The binder covers a surface of an IS701 family transposase from Thiolapillus sp. where a helix lies beside an exposed strand edge, with hydrophobic side chains between them and charged ones around the rim. All structures and binding outcomes here are computed predictions, not measurements.

Target sequence: MFGWTLDSWYMRRIFIESMLARGFDVIGQVQIDTRLYDEPPKRKKGQRGRPRKYGRKYMPKRIAHLKRSMVTLPLYGKEQEVRYRSKVLMAHFLGGRLVRVVWCEFKSESGHWKKAHLLLSTDAKLTPEQIIEAYGERWSIESMFNRNYSPLSA

Starting binder sequence: QPIDFLLDLLELARKNLKKMSPEEKEALYEALREAFDEFFDAMAKRMDARGGGRRRRYIVFRLDSDDPEEFVDHMEEMARRVAQ

Structure prediction before any mutation:
């Protein structure tokens, strides 16, 4: 039984929902095994049964089919090579809220790709690069609560 | 003060969450929701007073801990910095 782990997920939900209600969005790293789903398939005319809340779960096989992008971004005061995959998906711990997620990998000084990080933004309109740059600055105390982003115009 | 109330509830959670009954946890979570609401409302007002004008505000925060005590530690650190 993981009541303690469930308490952690529930407290994160409360925190994020309170922020959203006050006009804030959150960008942050989440566990690599965060439960993420497609939107459910649209119901057909006359379809019986209860509506499904979630589509298919995103597992490593399905993640690997997403387009991989390669970019160089200014992170921590220098240009760094990053590769990433991204999609807007439903986050289970947020009650199925649509979020943008980014599986990103950074290159080590020795030229090897490091383990993937999973980043999440409650503003699904942010680009993957915006999310990665925000994550790269998260350890700066100045950026925790004073960062303002303007989303790209639609 | 909203910040003091939030800090008191976070400390209560740190010390007691593992020992709480389901009913006690429910009461704690409702109180935390109220404390977060008051805290972020105060924070939003402070940011508005600084003359922003941005459409959305973003907070970068760690969301990758399985441990509620670690989450509480991060929240306490955040709250103390905002109280400055």
């Amino acid at each position: 039984m993981f009541g303690w782990t469930l308490d952690s997920w529930y407290m994160r939900r409360i925190f994020i929902e309170s922020m959203l209600a006050r006009g804030f969005d959150v960008i942050g790293q989440v566990q690599i095994d965060t439960r993420l789903y497609d939107e459910p398939p649209k119901r057909k005319k006359g379809q019986r049964g209860r509506p499904r809340k979630y589509g298919r779960k995103y597992m490593p096989k399905r993640i690997a089919h997403l387009k991989r992008s390669m970019v160089t971004l200014p992170l921590y005061g220098k240009e760094q090579e990053v590769r990433y995959r991204s999609k807007v998906l439903m986050a289970h711990f947020l009650g199925g809220r649509l979020v943008r997620v980014v599986w990103c990998e950074f290159k080590s000084e020795s030229g090897h790709w490091k383990k993937a990080h999973l980043l999440l933004s409650t503003d699904a309109k942010l680009t993957p690069e915006q999310i990665i740059e925000a994550y790269g600055e998260r350890w700066s105390i100045e950026s925790m609560f004073n960062r303002n982003y303007s989303p790209l115009s639609a | 003060q909203p910040i003091d109330f939030l800090l008191d509830l976070l400390e209560l959670a740190r010390k007691n969450l593992k020992k709480m009954s389901p009913e006690e946890k429910e009461a704690l979570y409702e109180a935390l929701r109220e404390a977060f609401d008051e805290f972020f409302d105060a924070m939003a007002k402070r940011m508005d007073a600084r003359g922003g004008g941005r459409r959305r505000r973003y907070i970068v925060f760690r969301l990758d801990s399985d441990d509620p005590e670690e989450f509480v530690d991060h929240m306490e650190e955040m709250a103390r910095r905002v109280a400055q």

The 84-residue minibinder has three helices and one strand. Its second helix follows the target from Asp7 to Phe24, while its strand and the next loop pair with the backbone of target Asp25, Ile27 and Gln29. Each design mutates the current lead, initially the starting binder, and its mutations are carried forward only where stated.

## Design 1

The predicted affinity for Lys25 to Arg with Ser65 to Gly is reduced. In the second helix, arginine keeps the salt bridge to target Asp7 but loses lysine's packing against it. In the loop, glycine retains a backbone hydrogen bond to target Arg12 and trades another from target Ser8 to Gln31. Its flexibility may make the loop costlier to order.

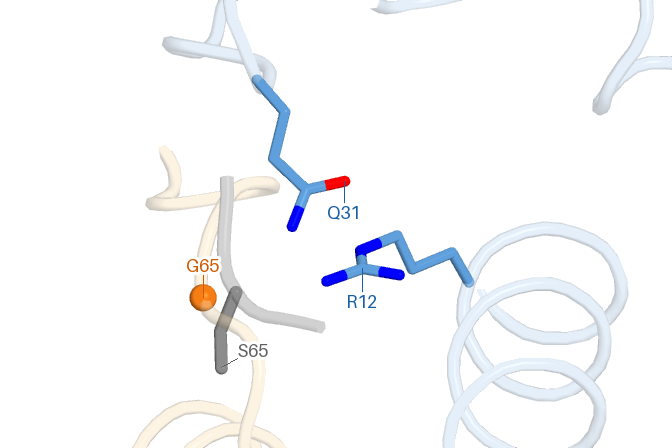
Ser65 to Gly near target Arg12 and Gln31, with the old residue gray, the new one orange and the target blue. Only one of the repeated predictions is pictured each time, with dashes for its possible hydrogen bonds; some don't hold up in repeat predictions, and the text doesn't count them.

## Design 2

When Tyr29 to Trp and Arg57 to Phe are applied, binding should weaken greatly. In the current lead, helical Tyr29 hydrogen-bonds to target Asp7 and lies against target Tyr10, Met11 and Ile14, while Arg57 starts the strand beside target Phe24. The mutant cannot be placed reliably on the target, so crowding by the new rings is only a guess.

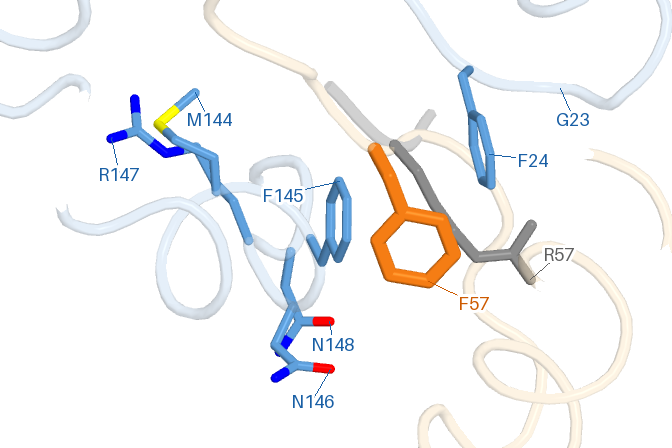
Arg57 to Phe, with target residues including Gly23, Phe24 and Phe145.

## Design 3

Were the binder to take on Leu17 to Met and Ile59 to Leu, the expected result would be essentially unchanged binding. First-helix residue 17 moves from target Trp4 to Asp7 and Met11. Strand residue 59 keeps its backbone pairing and its contact with target Met19, exchanging target Phe24 for Phe15. These look like even trades.

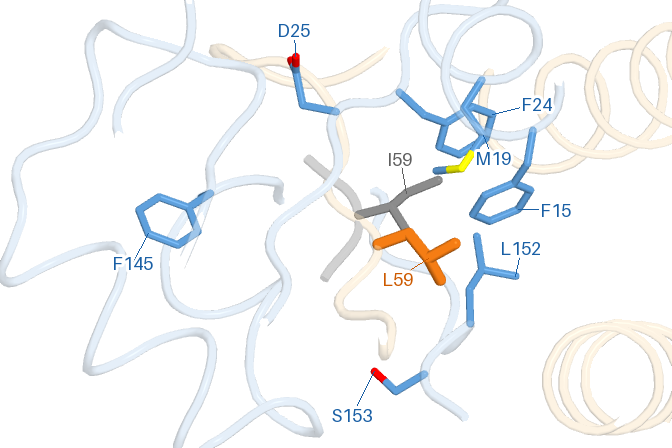
Ile59 to Leu, with target residues including Phe15, Met19 and Phe24.

## Design 4

The binder is changed by Lys18 to Gln and Asp64 to Ser, and predicted binding suffers. First-helix residue 18 leaves target Trp4 for a hydrogen bond to the backbone of target Met1. Ser64 still pairs with target Gln29, but the loop loses hydrogen bonds to target Gln31 and Ser8 and packing against Ile16, suggesting a looser fit.

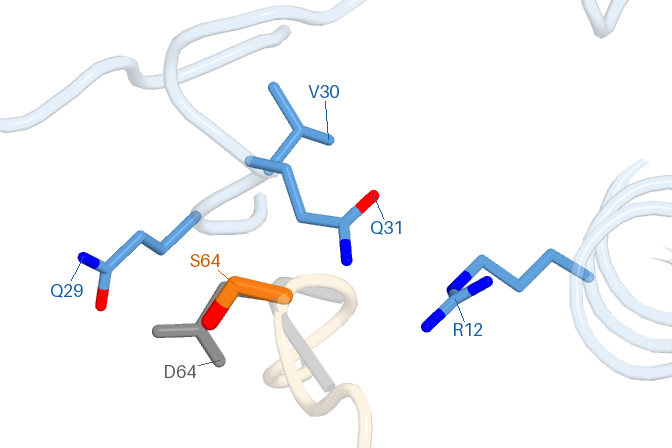
Asp64 to Ser beside target Arg12, Gln29, Val30 and Gln31.

## Design 5

Computed affinity for Ile59 to Val with Phe71 to Leu is greatly improved. Valine, well suited to strands, keeps the backbone pairing and the contact with target Phe24 while releasing target Met19. Third-helix residue 71 moves from target Met11 and Arg12 to Phe15. The binder shifts, and its Phe61 now reaches target Met19. Smaller side chains may let the hydrophobic faces settle together, though neither mutation can be credited alone. Both are carried forward in the current lead.

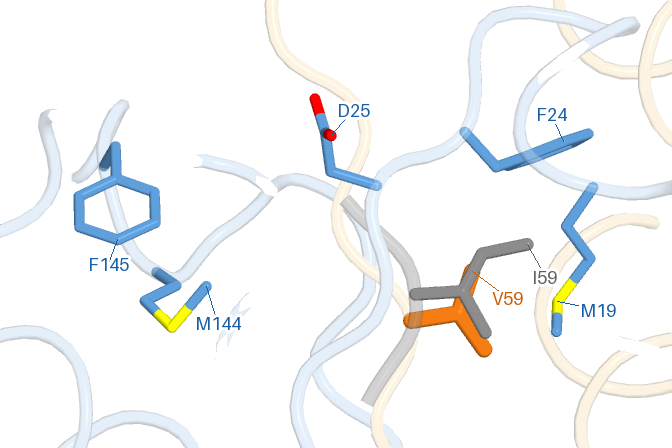
Ile59 to Val, with target residues including Met19, Phe24 and Asp25.

## Design 6

With Ala13 to Leu and His74 to Gln applied, binding is expected to strengthen. First-helix Ala13 only grazes target Trp4, and leucine makes no lasting contact. Third-helix residue 74 rests on target Trp139 before and after. Elsewhere, binder Phe36 gains target Met11, and binder Phe61 adds a backbone hydrogen bond with target Gln29. The benefit may therefore be indirect, perhaps through steadier helices. This design becomes the current lead.

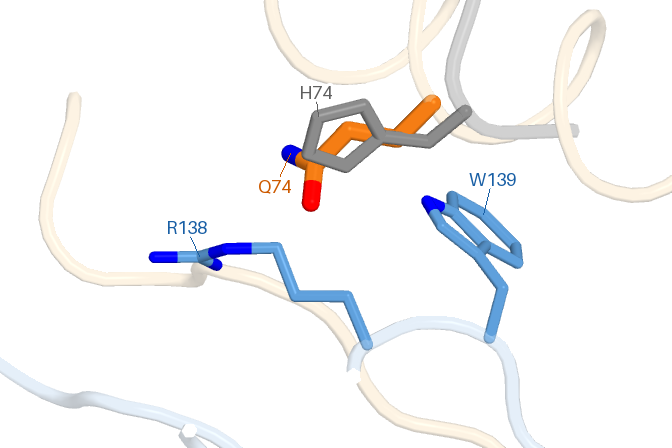
His74 to Gln beside target Arg138 and Trp139.

## Design 7

Adopting Arg57 to Val and Tyr58 to Leu would bring a predicted loss of binding. The strand slips by one residue, so Leu58 takes up the pairing with target Asp25 and Ile27. Tyrosine's hydrogen bond to target Asp123 disappears, as do the salt bridges from binder Arg56 to target Asp25 and Asp123. The new register probably serves this acidic patch less well.

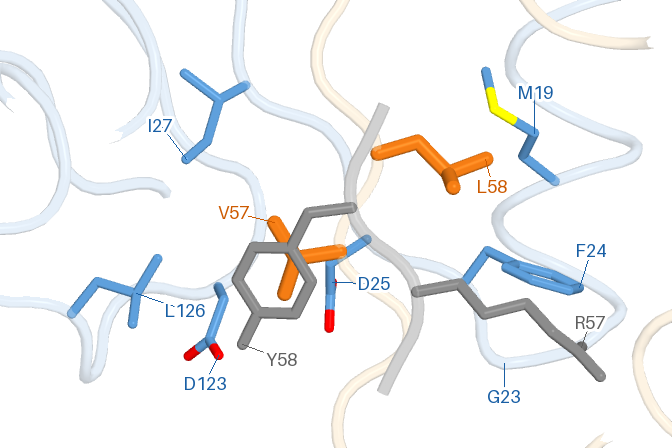
Arg57 to Val and Tyr58 to Leu, with target residues including Phe24, Asp25, Ile27 and Asp123.

## Design 8

The binder receives Ala44 to Arg and Met75 to Ile. What follows is a severe impairment of modeled binding. Second-helix Ala44 fits against target Phe24, whereas arginine only brushes target Arg22, a like charge. Third-helix residue 75 still meets target Phe15, but the binder shifts. A long cation may fit poorly here, and branched isoleucine may add strain.

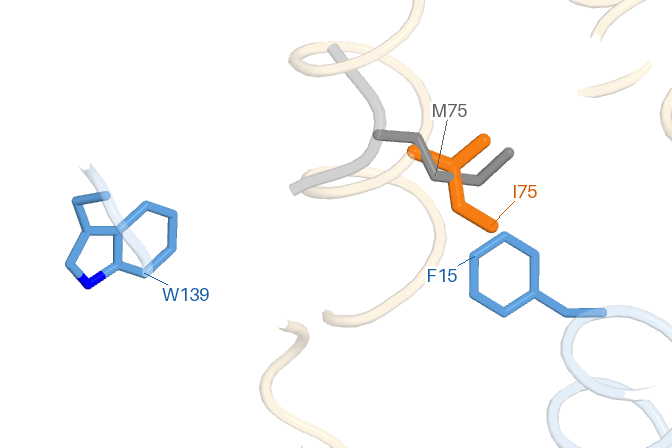
Met75 to Ile near target Phe15 and Trp139.

## Design 9

Predicted affinity for Pro68 to Met with Met75 to Ile is compromised. Early in the third helix, residue 68 exchanges target Trp4 for Asp7, Ser8 and Met11, while Ile75 stays on target Phe15. The binder shifts, and its strand loses packing from Val60 to target Ile27 and from Phe61 to target Met19. The new contacts apparently do not compensate.

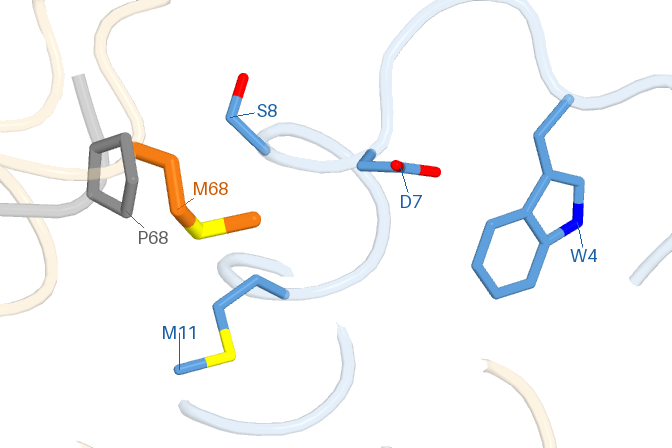
Pro68 to Met near target Trp4, Asp7, Ser8 and Met11.

## Design 10

When Phe36 to Met and Arg50 to Lys are applied, binding is predicted to weaken. Both lie in the second helix, where neither residue at 50 engages the target steadily. Met36 keeps target Ile14 and Phe15 but loses Met11. A flexible chain may cover this patch less fully than a ring.

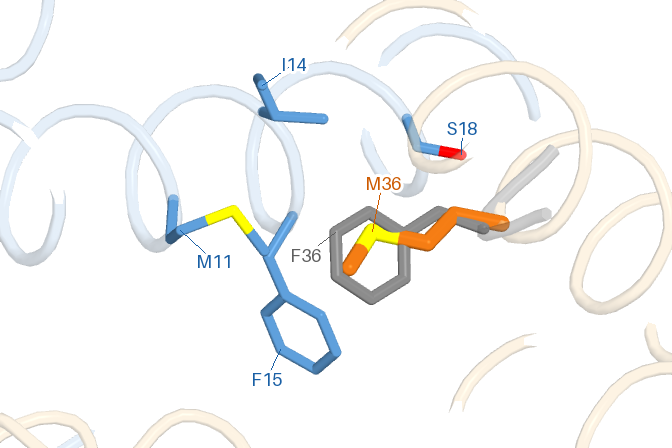
Phe36 to Met beside target Met11, Ile14, Phe15 and Ser18.

## Design 11

Were the binder to take on Lys25 to Gln and Asp37 to Ala, the computed result would be a large loss of binding. Second-helix residue 25 makes only glancing contact either way. Further along, Asp37 hydrogen-bonds to target Ser18 and forms a salt bridge with target Arg22, while alanine offers only a backbone hydrogen bond to that arginine. Losing the carboxylate plausibly contributes to the accompanying shift of the binder.

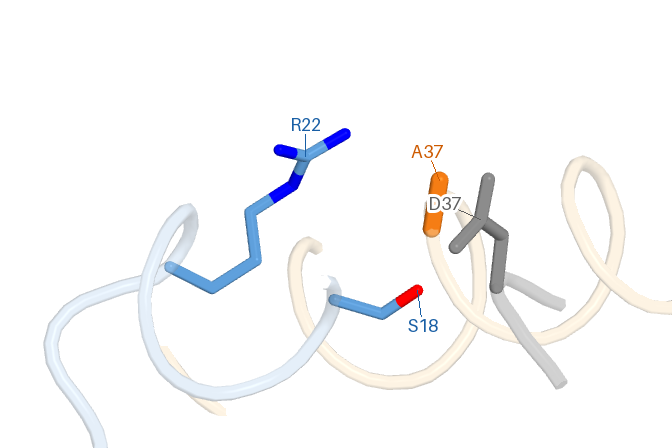
Asp37 to Ala beside target Ser18 and Arg22.

## Design 12

The binder is changed by Arg50 to Gln and Met75 to Phe, and predicted binding falls sharply. Residue 50 still lacks a lasting target contact, and residue 75 still meets target Phe15, so direct contacts explain little. The rigid ring may displace its neighbors, since binder Leu63 loses target Phe15 and binder Phe36 loses target Met11.

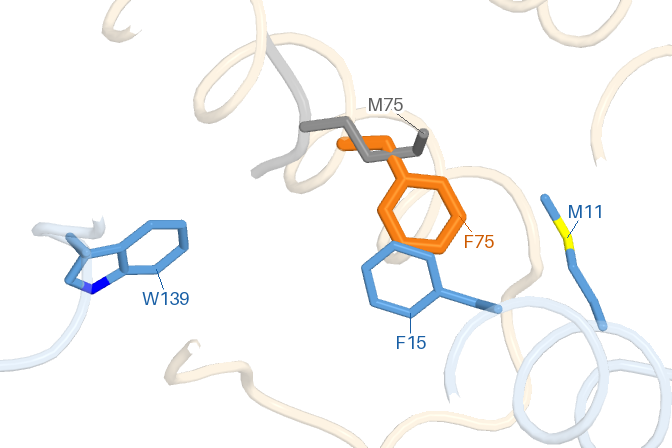
Met75 to Phe near target Met11, Phe15 and Trp139.

## Design 13

Expected affinity for Leu10 to Met with Phe36 to Val is much lower. First-helix residue 10 leaves target Met11 and merely skims Trp4. Val36 retains target Ile14 and Phe15 but loses Met11 and the backbone hydrogen bond to target Ser18. Binder Leu71 also releases target Met11, which probably leaves that side chain poorly buried.

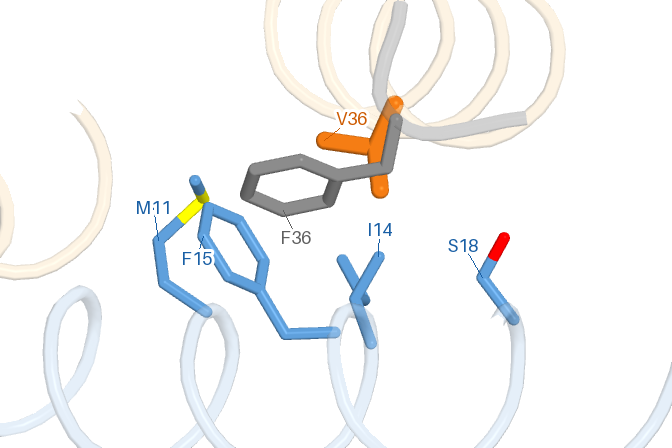
Phe36 to Val beside target Met11, Ile14, Phe15 and Ser18.

## Design 14

With Phe40 to Leu and Arg55 to Lys applied, modeled binding should weaken substantially. Second-helix Phe40 spans target Phe15, Met19 and Phe24. Leucine loses the first of these and meets target Ser18 and Arg22 as the binder shifts, suggesting a shallower fit. Loop residue 55 goes from faint contacts with target Ser143 and Asn146 to resting on Asn148.

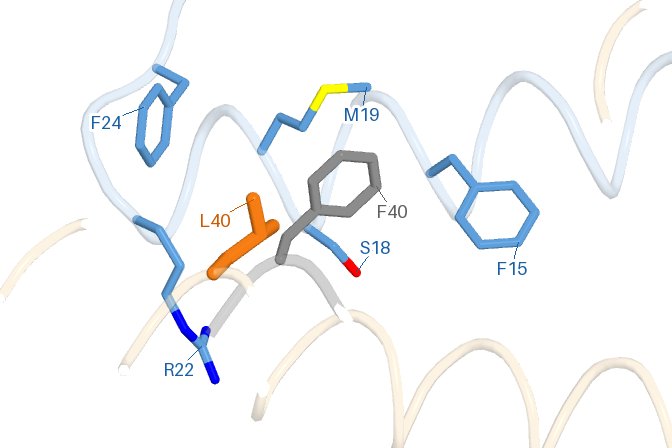
Phe40 to Leu among target Phe15, Ser18, Met19, Arg22 and Phe24.

## Design 15

Taking on Phe36 to Leu and Leu63 to Val would cause a large predicted loss of binding. Like methionine and valine, leucine at 36 misses target Met11. In the loop, shorter Val63 leaves target Phe15 and Ile16 to rest on Arg12, and binder Asp64 loses its backbone pairing with target Gln29. Both positions may need the reach of their original side chains.

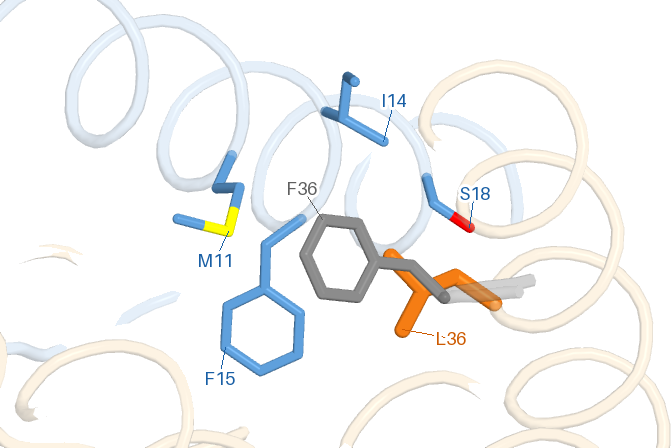
Phe36 to Leu beside target Met11, Ile14, Phe15 and Ser18.

## Design 16

The binder receives Leu13 to Glu and Leu63 to Lys. The expected consequence is severely impaired binding. In the current lead, Leu13 has no consistent target contact, while Leu63 lies against target Phe15 and Ile16. The mutant yields no dependable complex, so its contacts are unknown. Burying lysine could be costly, and glutamate could disturb the binder's own fold.

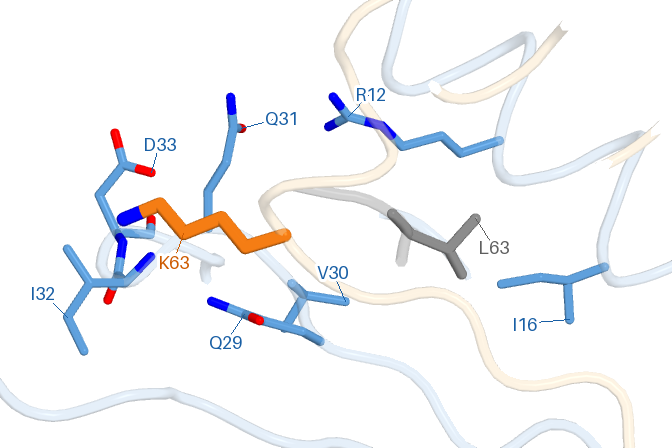
Leu63 to Lys, overlaid on the current lead's pose, with target residues including Arg12, Ile16 and Gln29.

## Design 17

Computed affinity for Arg33 to Ser with Phe61 to Leu is heavily compromised. Second-helix Arg33 hydrogen-bonds to target Tyr10 and covers target Ile14, whereas serine scarcely reaches target Ser18. Strand residue 61 keeps its backbone pairing and target Met19, but trades target Phe15 and Trp139 for Val26. The binder shifts, and either shortened side chain could be responsible.

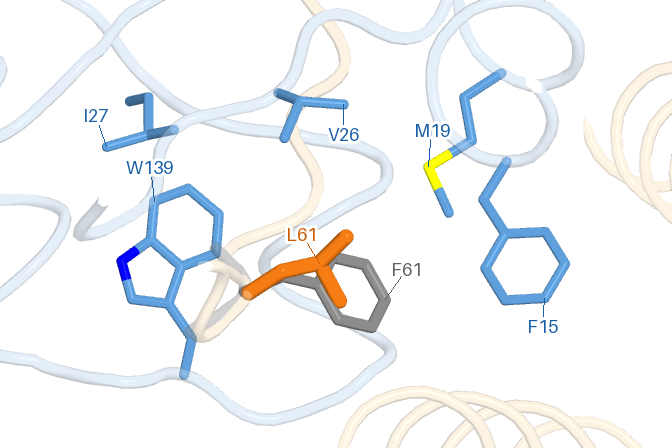
Phe61 to Leu among target Phe15, Met19, Val26, Ile27 and Trp139.

## Design 18

When Asp41 to Tyr and Met75 to Val are applied, binding is predicted to weaken greatly. Second-helix residue 41 replaces its salt bridge to target Arg22 with packing alone. Val75 still touches target Phe15, but binder Phe36 and Asp37 lose backbone hydrogen bonds to target Ser18. Lost charge pairing and valine's low helix preference may both contribute.

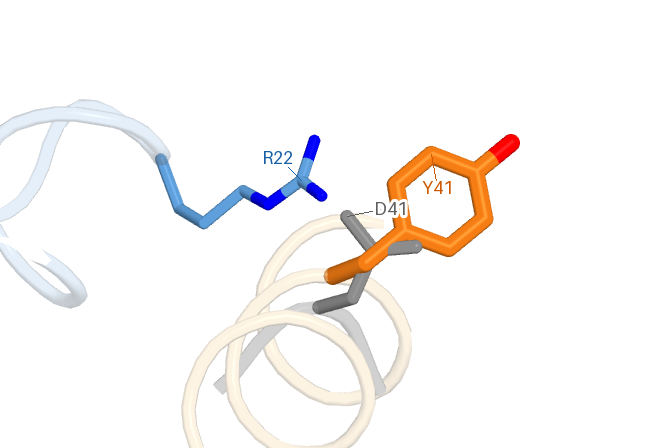
Asp41 to Tyr beside target Arg22, with the old binder overlaid on the new pose.

## The resulting binder

Design 6 is the best overall, with predicted binding far better than that of the starting binder. It carries Ala13 to Leu, Ile59 to Val, Phe71 to Leu and His74 to Gln.

Final sequence: QPIDFLLDLLELLRKNLKKMSPEEKEALYEALREAFDEFFDAMAKRMDARGGGRRRRYVVFRLDSDDPEELVDQMEEMARRVAQ

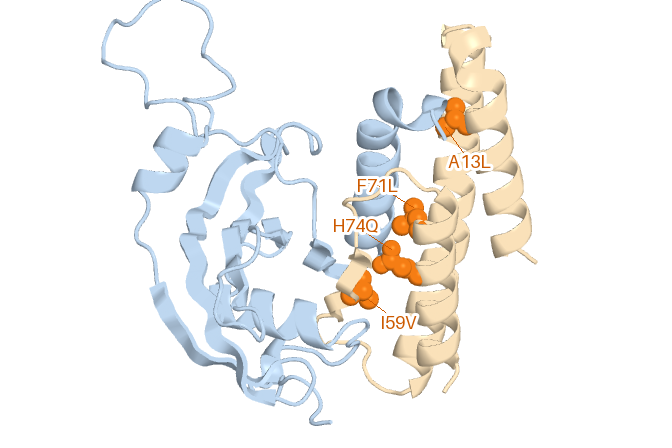
The final complex, with the target pale blue, the binder pale orange and side chains that differ from the start as orange spheres.

## What the target wants

The predictions favor close hydrophobic coverage of target Met11, Phe15, Met19 and Phe24, although paired mutations make each positional preference an inference. On the binder, that means phenylalanine at 36, 40 and 61, leucine at 63, flexible methionine at 75 and small alanine at 44. Compact Val59 and Leu71 are favored together, as are Leu13 and Gln74.

They also favor a strand and loop paired in register with target Asp25, Ile27 and Gln29. Around the rim, binder Asp37 and Asp41 complement target Arg22, binder Arg33 hydrogen-bonds to target Tyr10, and binder Arg56 and Tyr58 serve the acidic patch at target Asp25 and Asp123.

The models argue against replacing the binder's central rings with aliphatic chains, placing cations at 44 or 63, putting branched or aromatic residues at 75, removing the acids facing target Arg22, or loosening the loop at 63 to 65.